Editing a minibinder against the endoribonuclease YbeY

Here is our target, YbeY: MEPLIDIEIEEDGWLDVLPDAQIVVETGIQAVFKAIEFNDQVDIVVLLCDDKEMKALNKEYRQKDAPTNVLSFPAPKMPGIAHLGDMALGLETCVREAKEQQKTLKNHVLHLSIHGALHLLGYDHMNDEDANEMENLERDILKTLNVADPYGPDHANG

And here is the starting binder, 84 residues long: EIEEIIENPDDIDEDEMEIVFDRMKELIKLYYQGEGYDDDHEKELVDLMQIARKHPDLLDLIEKRMSELSNPLQKFAFRRWLRR

The predicted pose of the binder on its target:
Amino acid sequence: MEPLIDIEIEEDGWLDVLPDAQIVVETGIQAVFKAIEFNDQVDIVVLLCDDKEMKALNKEYRQKDAPTNVLSFPAPKMPGIAHLGDMALGLETCVREAKEQQKTLKNHVLHLSIHGALHLLGYDHMNDEDANEMENLERDILKTLNVADPYGPDHANG
Amino acid sequence: EIEEIIENPDDIDEDEMEIVFDRMKELIKLYYQGEGYDDDHEKELVDLMQIARKHPDLLDLIEKRMSELSNPLQKFAFRRWLRR
């Protein structure tokens, strides 16, 4: 079952650096749903933001006064709520990270969309076992999209 | 009071419309906090959204106020919920 995906471009600069941003995000989310064979019809909102907006969201909902690359806001798990939740992506942080990690912005956004969608579906990385499961699933999904392993060997050191 | 507004939606004045907007904001914030949102909150939010969709002056006020919001999660939640 394919999700209904609403992508809202809050920051127009997204289209300057990634003209097909909407398609990229949709592709990543749809690949997640296909990979886990999710049966329920749900909807998702994706907010394409700048770092100022991401900082405000991170501060209000995570008590962190800093921008970040992606935030996920799951909807309440209640009968009758078909909304899975929202995710937000931060432009300047995503651009900087792609450059630092020697990736295309497209592939970085694709990975973060997959990562965010898995969080909306209830995956987490609160312990090593859950983190390994989530990362392996991300790698498998990215492989189906011909994208290199983002968690690969220490190419960039770190 | 919100219950009186829900029961008598045709006579809402501008002060009451602001009360509705502020309450919708509060419910949307609770929706995304991950705790405390229950069936009564869902019913209230659905009722308020339905009133707004059928009340042109309230809808106009909501669209104006939501355009002034700096919180994009809140801003687009209003748009999405009212579109339903």
């Amino acid at each position: 079952m394919e999700p209904l995906i609403d992508i809202e471009i809050e920051e127009d600069g997204w289209l300057d650096v990634l003209p097909d941003a909407q398609i990229v995000v949709e592709t990543g989310i749809q690949a997640v749903f296909k990979a886990i064979e999710f049966n329920d019809q749900v909807d998702i909102v994706v907010l394409l933001c700048d770092d100022k907006e991401m900082k405000a969201l991170n501060k209000e909902y995570r008590q962190k006064d800093a921008p970040t690359n992606v935030l996920s806001f799951p909807a309440p798990k209640m009968p009758g709520i078909a909304h899975l939740g929202d995710m937000a992506l931060g432009l300047e942080t995503c651009v900087r990270e792609a450059k630092e990690q020697q990736k295309t912005l497209k592939n970085h956004v694709l990975h973060l969309s997959i990562h965010g969608a898995l969080h909306l579906l209830g995956y987490d990385h609160m312990n090593d076992e859950d983190a390994n499961e989530m990362e392996n699933l991300e790698r498998d999904i990215l492989k189906t999209l011909n994208v290199a392993d983002p968690y690969g060997p220490d190419h960039a050191n770190g | 009071e919100i219950e009186e507004i829900i029961e008598n939606p045709d006579d809402i004045d501008e002060d009451e419309m602001e009360i509705v907007f502020d309450r919708m904001k509060e419910l949307i914030k609770l929706y995304y906090q991950g705790e405390g949102y229950d069936d009564d909150h869902e019913k209230e939010l659905v009722d308020l959204m339905q009133i707004a969709r059928k009340h042109p002056d309230l809808l106009d006020l909501i669209e104006k106020r939501m355009s002034e919001l700096s919180n994009p999660l809140q801003k687009f939640a209003f748009r999405r919920w009212l579109r339903r």

The site on the target has a helical stretch bearing L57, E60 and Y61, strands bearing E8, V45, L47, F73 and D86, and a loop running from A75 to H83. At the start, binder helix 2 reaches across these parts with K29, Y31, Y32 and Q33. Binder helix 3 lies by the loop, and helix 5 sets P72, L73 and F76 against a largely hydrophobic patch.

All structures and binding effects here are model predictions, and experiments might show something different. Each trial edits the running best, initially the starting binder, and is compared with it.

Trial 1. The predicted binding call for Y31F/D38H is a large loss. Binder Y31, on helix 2, rests on target A75 and P76 and hydrogen-bonds to H83, while D38, in a loop, only grazes target M78. The variant has no reliable placement, so we cannot read its contacts. Phenylalanine keeps the ring but drops the hydroxyl, which suggests that a polar group matters here, though D38H may contribute.

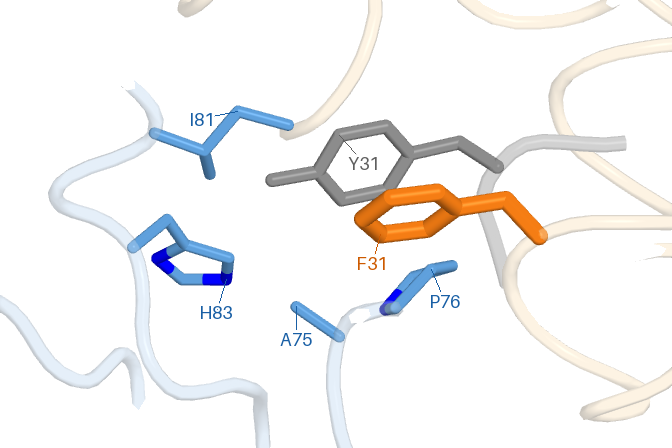
Y31F is shown with target A75, P76, I81 and H83, with the old side chain gray, the new one orange and target residues blue. The close-ups each come from a single predicted structure, whose polar contacts are dashed; the discussion ignores those that don't recur across predictions.

Trial 2. With Y32F/E42N in place, predicted binding falls sharply. Binder Y32, on helix 2, contacts target F73 and H83 and hydrogen-bonds to D86. Phenylalanine cannot make that bond, and it trades target H83 for Y61. On helix 3, the shorter N42 meets target P76 instead of I81. The binder shifts, and its K29 loses a salt bridge to target E60. Either edit could be responsible.

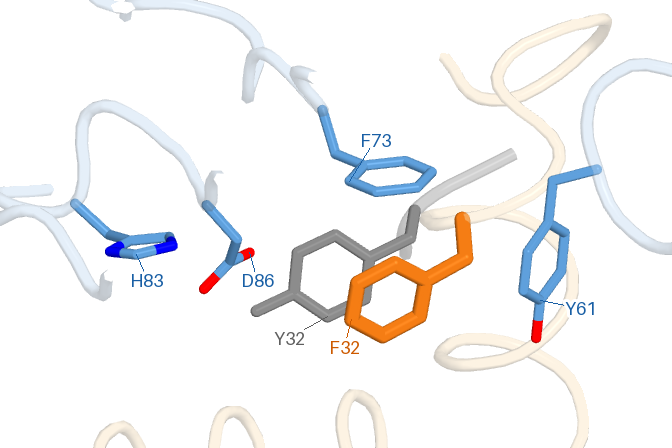
Y32F is shown with target Y61, F73, H83 and D86.

Trial 3. Should the binder carry Y31K/Y32K, its predicted affinity drops steeply. Both rings give way to flexible, charged chains, and no dependable pose emerges. Lysine is probably a poor substitute for a flat face against target P76 and F73.

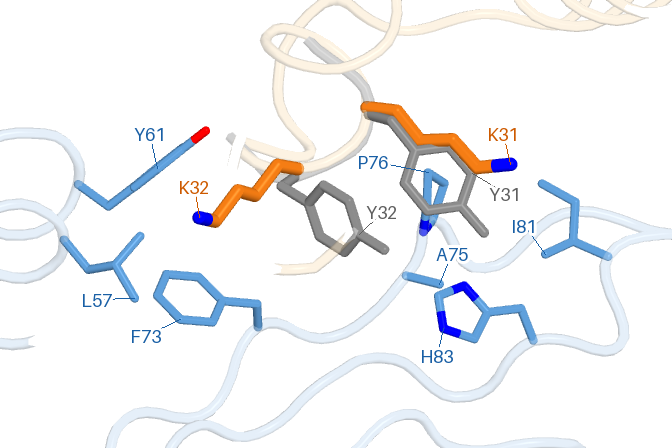
Y31K/Y32K, laid onto the earlier design's pose, is shown with target L57, Y61, F73, A75, P76, I81 and H83.

Trial 4. The computed call for H41S/P72A/R83N is a loss. Binder positions 41 and 83 make no lasting contact before or after. Binder P72 sits against target E10, C49, E53 and L57, whereas alanine packs only on E10 and adds a backbone hydrogen bond to E53. The salt bridge from binder K29 to target E60 also goes. Thinner packing at 72 is a plausible cause.

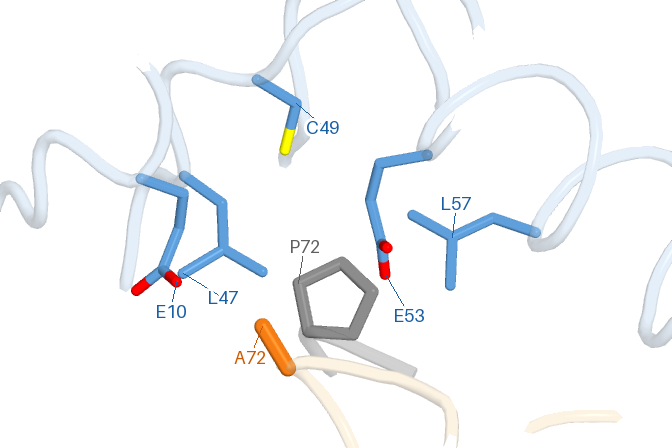
P72A is shown with target E10, L47, C49, E53 and L57.

Trial 5. With K29T/Y31D in place, modelled binding falls a long way, and the complex has no trustworthy arrangement. Threonine lacks the charge with which binder K29 pairs with target E60. Aspartate replaces the ring on target A75 and P76 with a small acid, likely a poor match for nonpolar surface.

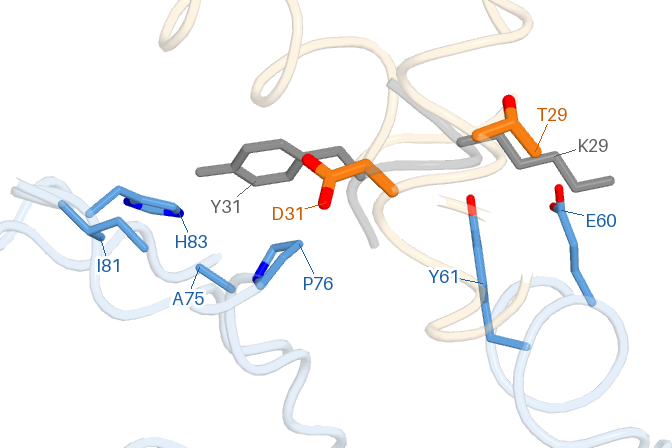
K29T/Y31D is shown with target E60, Y61, A75, P76, I81 and H83.

Trial 6. Should the binder carry Y31Q/L73I/K75R/F76Y, its affinity is expected to fall sharply. Binder L73 nestles among target L47, L57, Y61, F73 and D86, binder F76 covers target E8, E10 and L47, and binder K75 just brushes target E10. The helix 5 edits look conservative, but isoleucine branches closer to the backbone, tyrosine adds a hydroxyl, and position 31 loses its ring too. Without a credible pose, we cannot divide the blame.

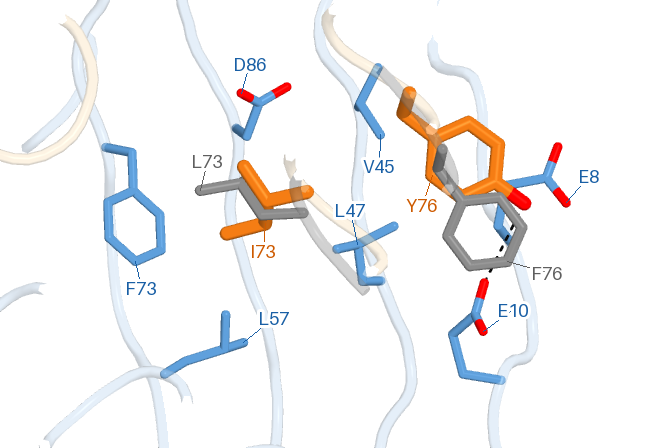
L73I/F76Y is shown with target E8, E10, V45, L47, L57, F73 and D86.

Trial 7. The predicted call for D39N/N71T/K75W/R83W is a heavy loss. In the running best, binder D39 touches target M78, and the binder's loop residue N71 hydrogen-bonds to target E60. The tryptophans add bulk where there is little or no contact. The variant's placement is uncertain, and the old contacts offer no clear explanation.

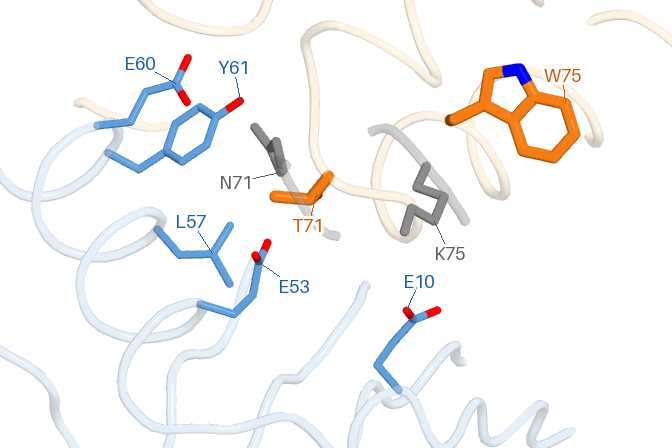
N71T/K75W is shown with target E10, E53, L57, E60 and Y61.

Trial 8. With E42Q/N71D in place, predicted binding rises. Binder Q42 sheds a charge and still rests on target I81. Binder position 71 switches its hydrogen bond from target E60 to Y61, which makes chemical sense: aspartate readily accepts a bond from a tyrosine hydroxyl but repels glutamate. Binder R80 also gains contact with target H83. We cannot separate the edits, and both go into the running best.

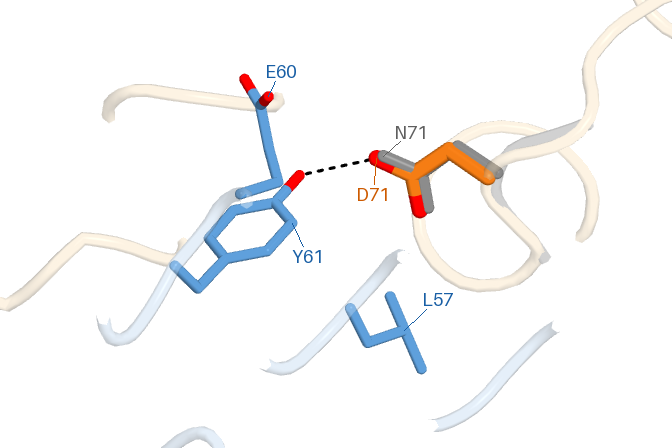
N71D is shown with target L57, E60 and Y61.

Trial 9. Should the binder carry K29R/Y31H/M49V, its predicted affinity rises. Binder H31 keeps a ring on target A75 and P76, and hydrogen-bonds to the backbone of P74 instead of to H83. A ring that can also hydrogen-bond may be what the earlier replacements lacked. Binder R29 lies on target E60 and Y61 without the salt bridge, and V49, on helix 3, makes a new contact with target M78. The pose shifts: binder Y32 leaves target H83 and D86 for P76 and a backbone bond to R62, while binder Q33 bonds to the backbone of target E60. All three edits are carried forward.

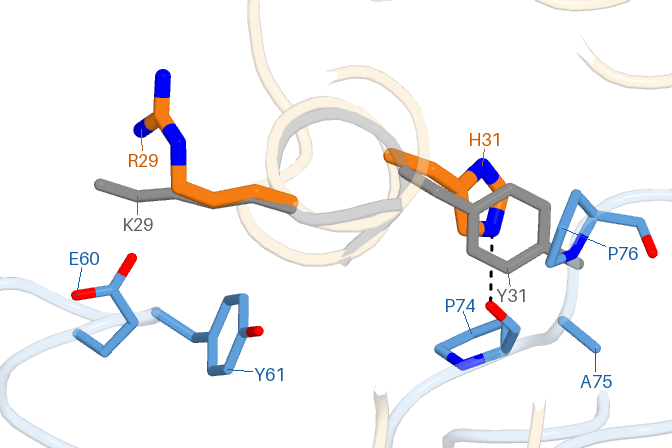
K29R/Y31H, with the old binder laid onto the new pose, is shown with target E60, Y61, P74, A75 and P76.

Trial 10. The computed call for Y32T/L45I/Q50M is a large loss. Binder Y32 now spans target Y61, F73 and P76, but the small threonine reaches only Y61. On helix 3, I45 loses leucine's contacts with target P76 and M78, and M50 loses a faint one with target P79. The binder moves, and its H31 and Q33 give up their bonds to the target backbone. Lost packing on both helices probably contributes.

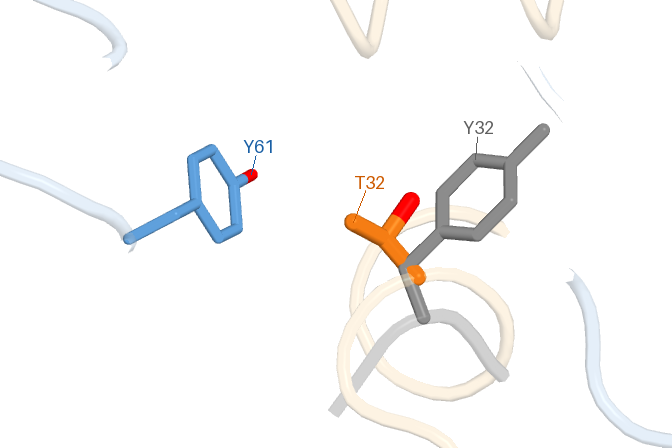
Y32T, with the old binder laid onto the new pose, is shown with target Y61.

Trial 11. With R29A/Y32F/L45F/V49Y in place, modelled binding falls steeply. Binder A29 leaves target E60 and scarcely reaches Y61, and binder F32 keeps target Y61 and F73 but loses P76. Binder F45 and Y49 both lose touch with target M78. Larger side chains bring less contact here, so this loop may prefer compact aliphatic partners.

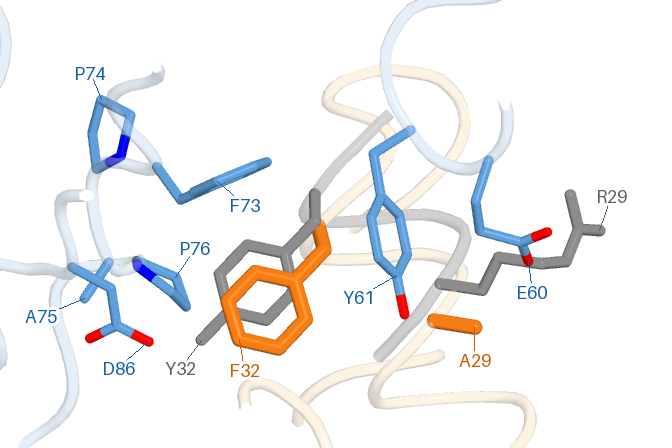
R29A/Y32F is shown with target E60, Y61, F73, P74, A75, P76 and D86.

Trial 12. Should the binder carry H31F/Q33M/P72M, its affinity is predicted to drop sharply. Binder F31 still covers target A75 and P76, and binder M33 still meets target Y61, but their hydrogen bonds to the backbone of target P74 and E60 are gone. Binder M72 touches target E10 in place of L47 and L57. Packing alone seems not to replace those bonds, although the edit at 72 could also account for the loss.

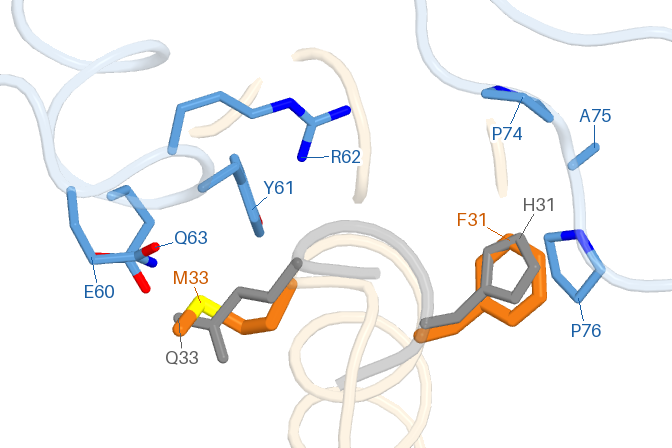
H31F/Q33M is shown with target E60, Y61, R62, Q63, P74, A75 and P76.

Trial 13. The predicted call for Y32F/Q74N is a large loss. Binder Q74, on helix 5, only skims target Y61, and asparagine makes no stable contact. Binder F32 again loses target P76 while keeping Y61, F73 and the backbone bond to R62. Binder R29 slips off target Y61, and binder R80 off target I81. This points toward tyrosine at 32, but such modest contact changes hardly explain the size of the drop.

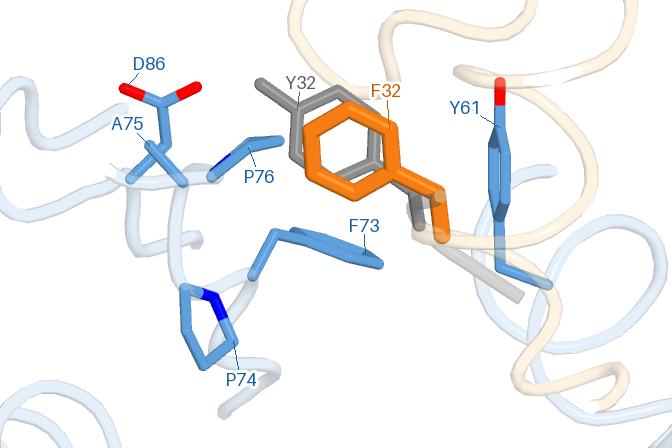
Y32F is shown with target Y61, F73, P74, A75, P76 and D86.

Trial 14. With Y32Q/R53M in place, predicted binding falls far. Binder Q32 keeps target Y61, F73 and R62, loses P76, and adds a hydrogen bond to the P74 backbone. Binder M53, on helix 3, loses arginine's light touch on the target loop. Binder R80 abandons target I81, H83 and D86 for a salt bridge with D43, and binder R79 pairs with target E8. The new polar contacts apparently do not make up for what is lost.

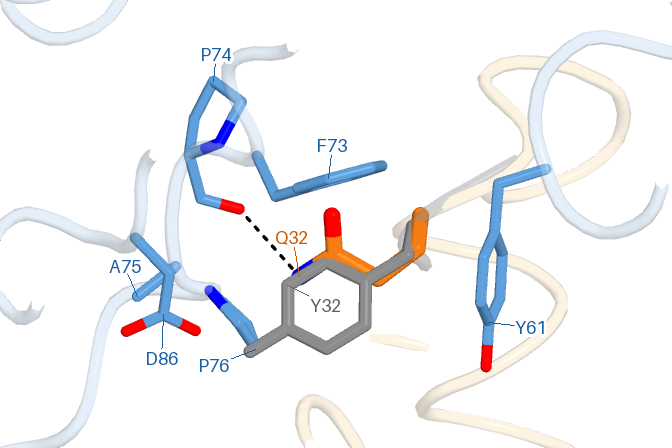
Y32Q is shown with target Y61, F73, P74, A75, P76 and D86.

Trial 15. Should the binder carry Q74V/R80Q, its computed affinity falls sharply. Binder R80, on helix 5, lies on target I81, hydrogen-bonds to H83 and forms a salt bridge with D86. Neutral glutamine merely touches D86, and binder V74 makes no lasting contact. The pose changes, bringing binder D71 close to the like-charged target E60. Losing the arginine is the likelier cause.

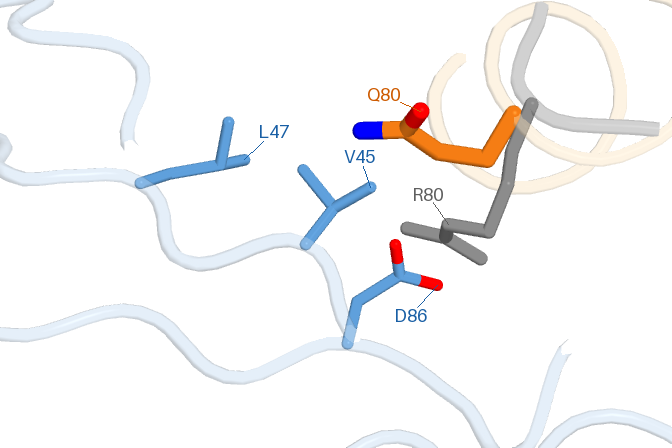
R80Q, with the old binder laid onto the new pose, is shown with target V45, L47 and D86.

Trial 16. The predicted call for E16D/Q33R/R53Q/F76L is a gain. Binder R33 keeps the bond to the target E60 backbone and the contact with Y61, and its longer chain also reaches Q63. Binder L76 stays on the hydrophobic target V45 and L47 but leaves the acidic E8. Binder D16 and Q53 have no steady contact, while binder R29 lets go of target Y61 and forms a salt bridge with E60. The added reach and charge pairing may help, though no edit is isolated. All four are kept.

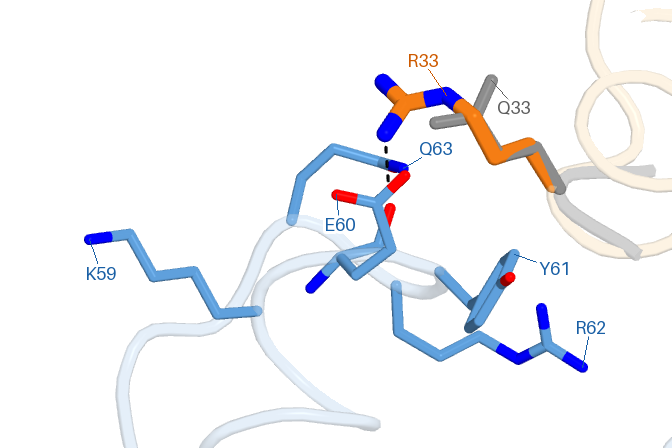
Q33R is shown with target K59, E60, Y61, R62 and Q63.

The overall best combines trials 8, 9 and 16. It is predicted to bind far better than the start, with a confidently modelled interface: EIEEIIENPDDIDEDDMEIVFDRMKELIRLHYRGEGYDDDHQKELVDLVQIAQKHPDLLDLIEKRMSELSDPLQKLAFRRWLRR

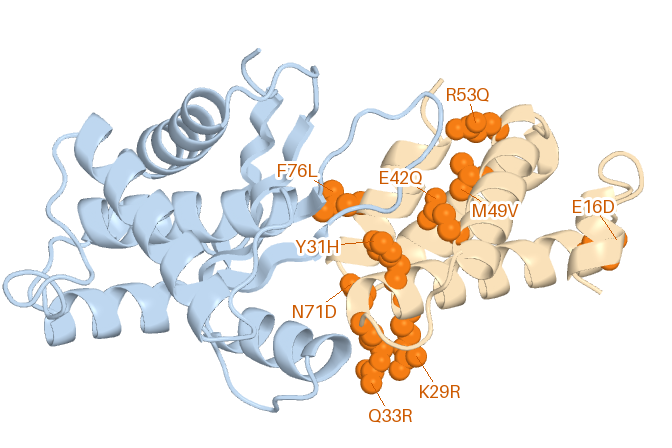
The final complex is shown with the target pale blue, the binder pale orange and the side chains that differ from the start as orange spheres.

So what does YbeY want from a binder? On binder helix 2, the predictions favor a ring that can hydrogen-bond at 31, facing target P74 to P76, and tyrosine at 32, against target Y61 and F73. They favor long, basic side chains at 29 and 33, near target E60, and an acceptor such as aspartate at binder 71 for target Y61.

On binder helix 3, they favor compact aliphatic residues, L45, V46 and V49, around target M78. On helix 5, binder P72, L73 and L76 cover the hydrophobic patch of target V45, L47, L57 and F73, while binder R79 and R80 pair with target E8 and D86.

The predictions argue against removing the ring at binder 31 or 32, using phenylalanine at either, placing bulky aromatics at 45 and 49, replacing P72, or neutralizing R80. Since every trial combines edits, these preferences remain inferences from groups of changes.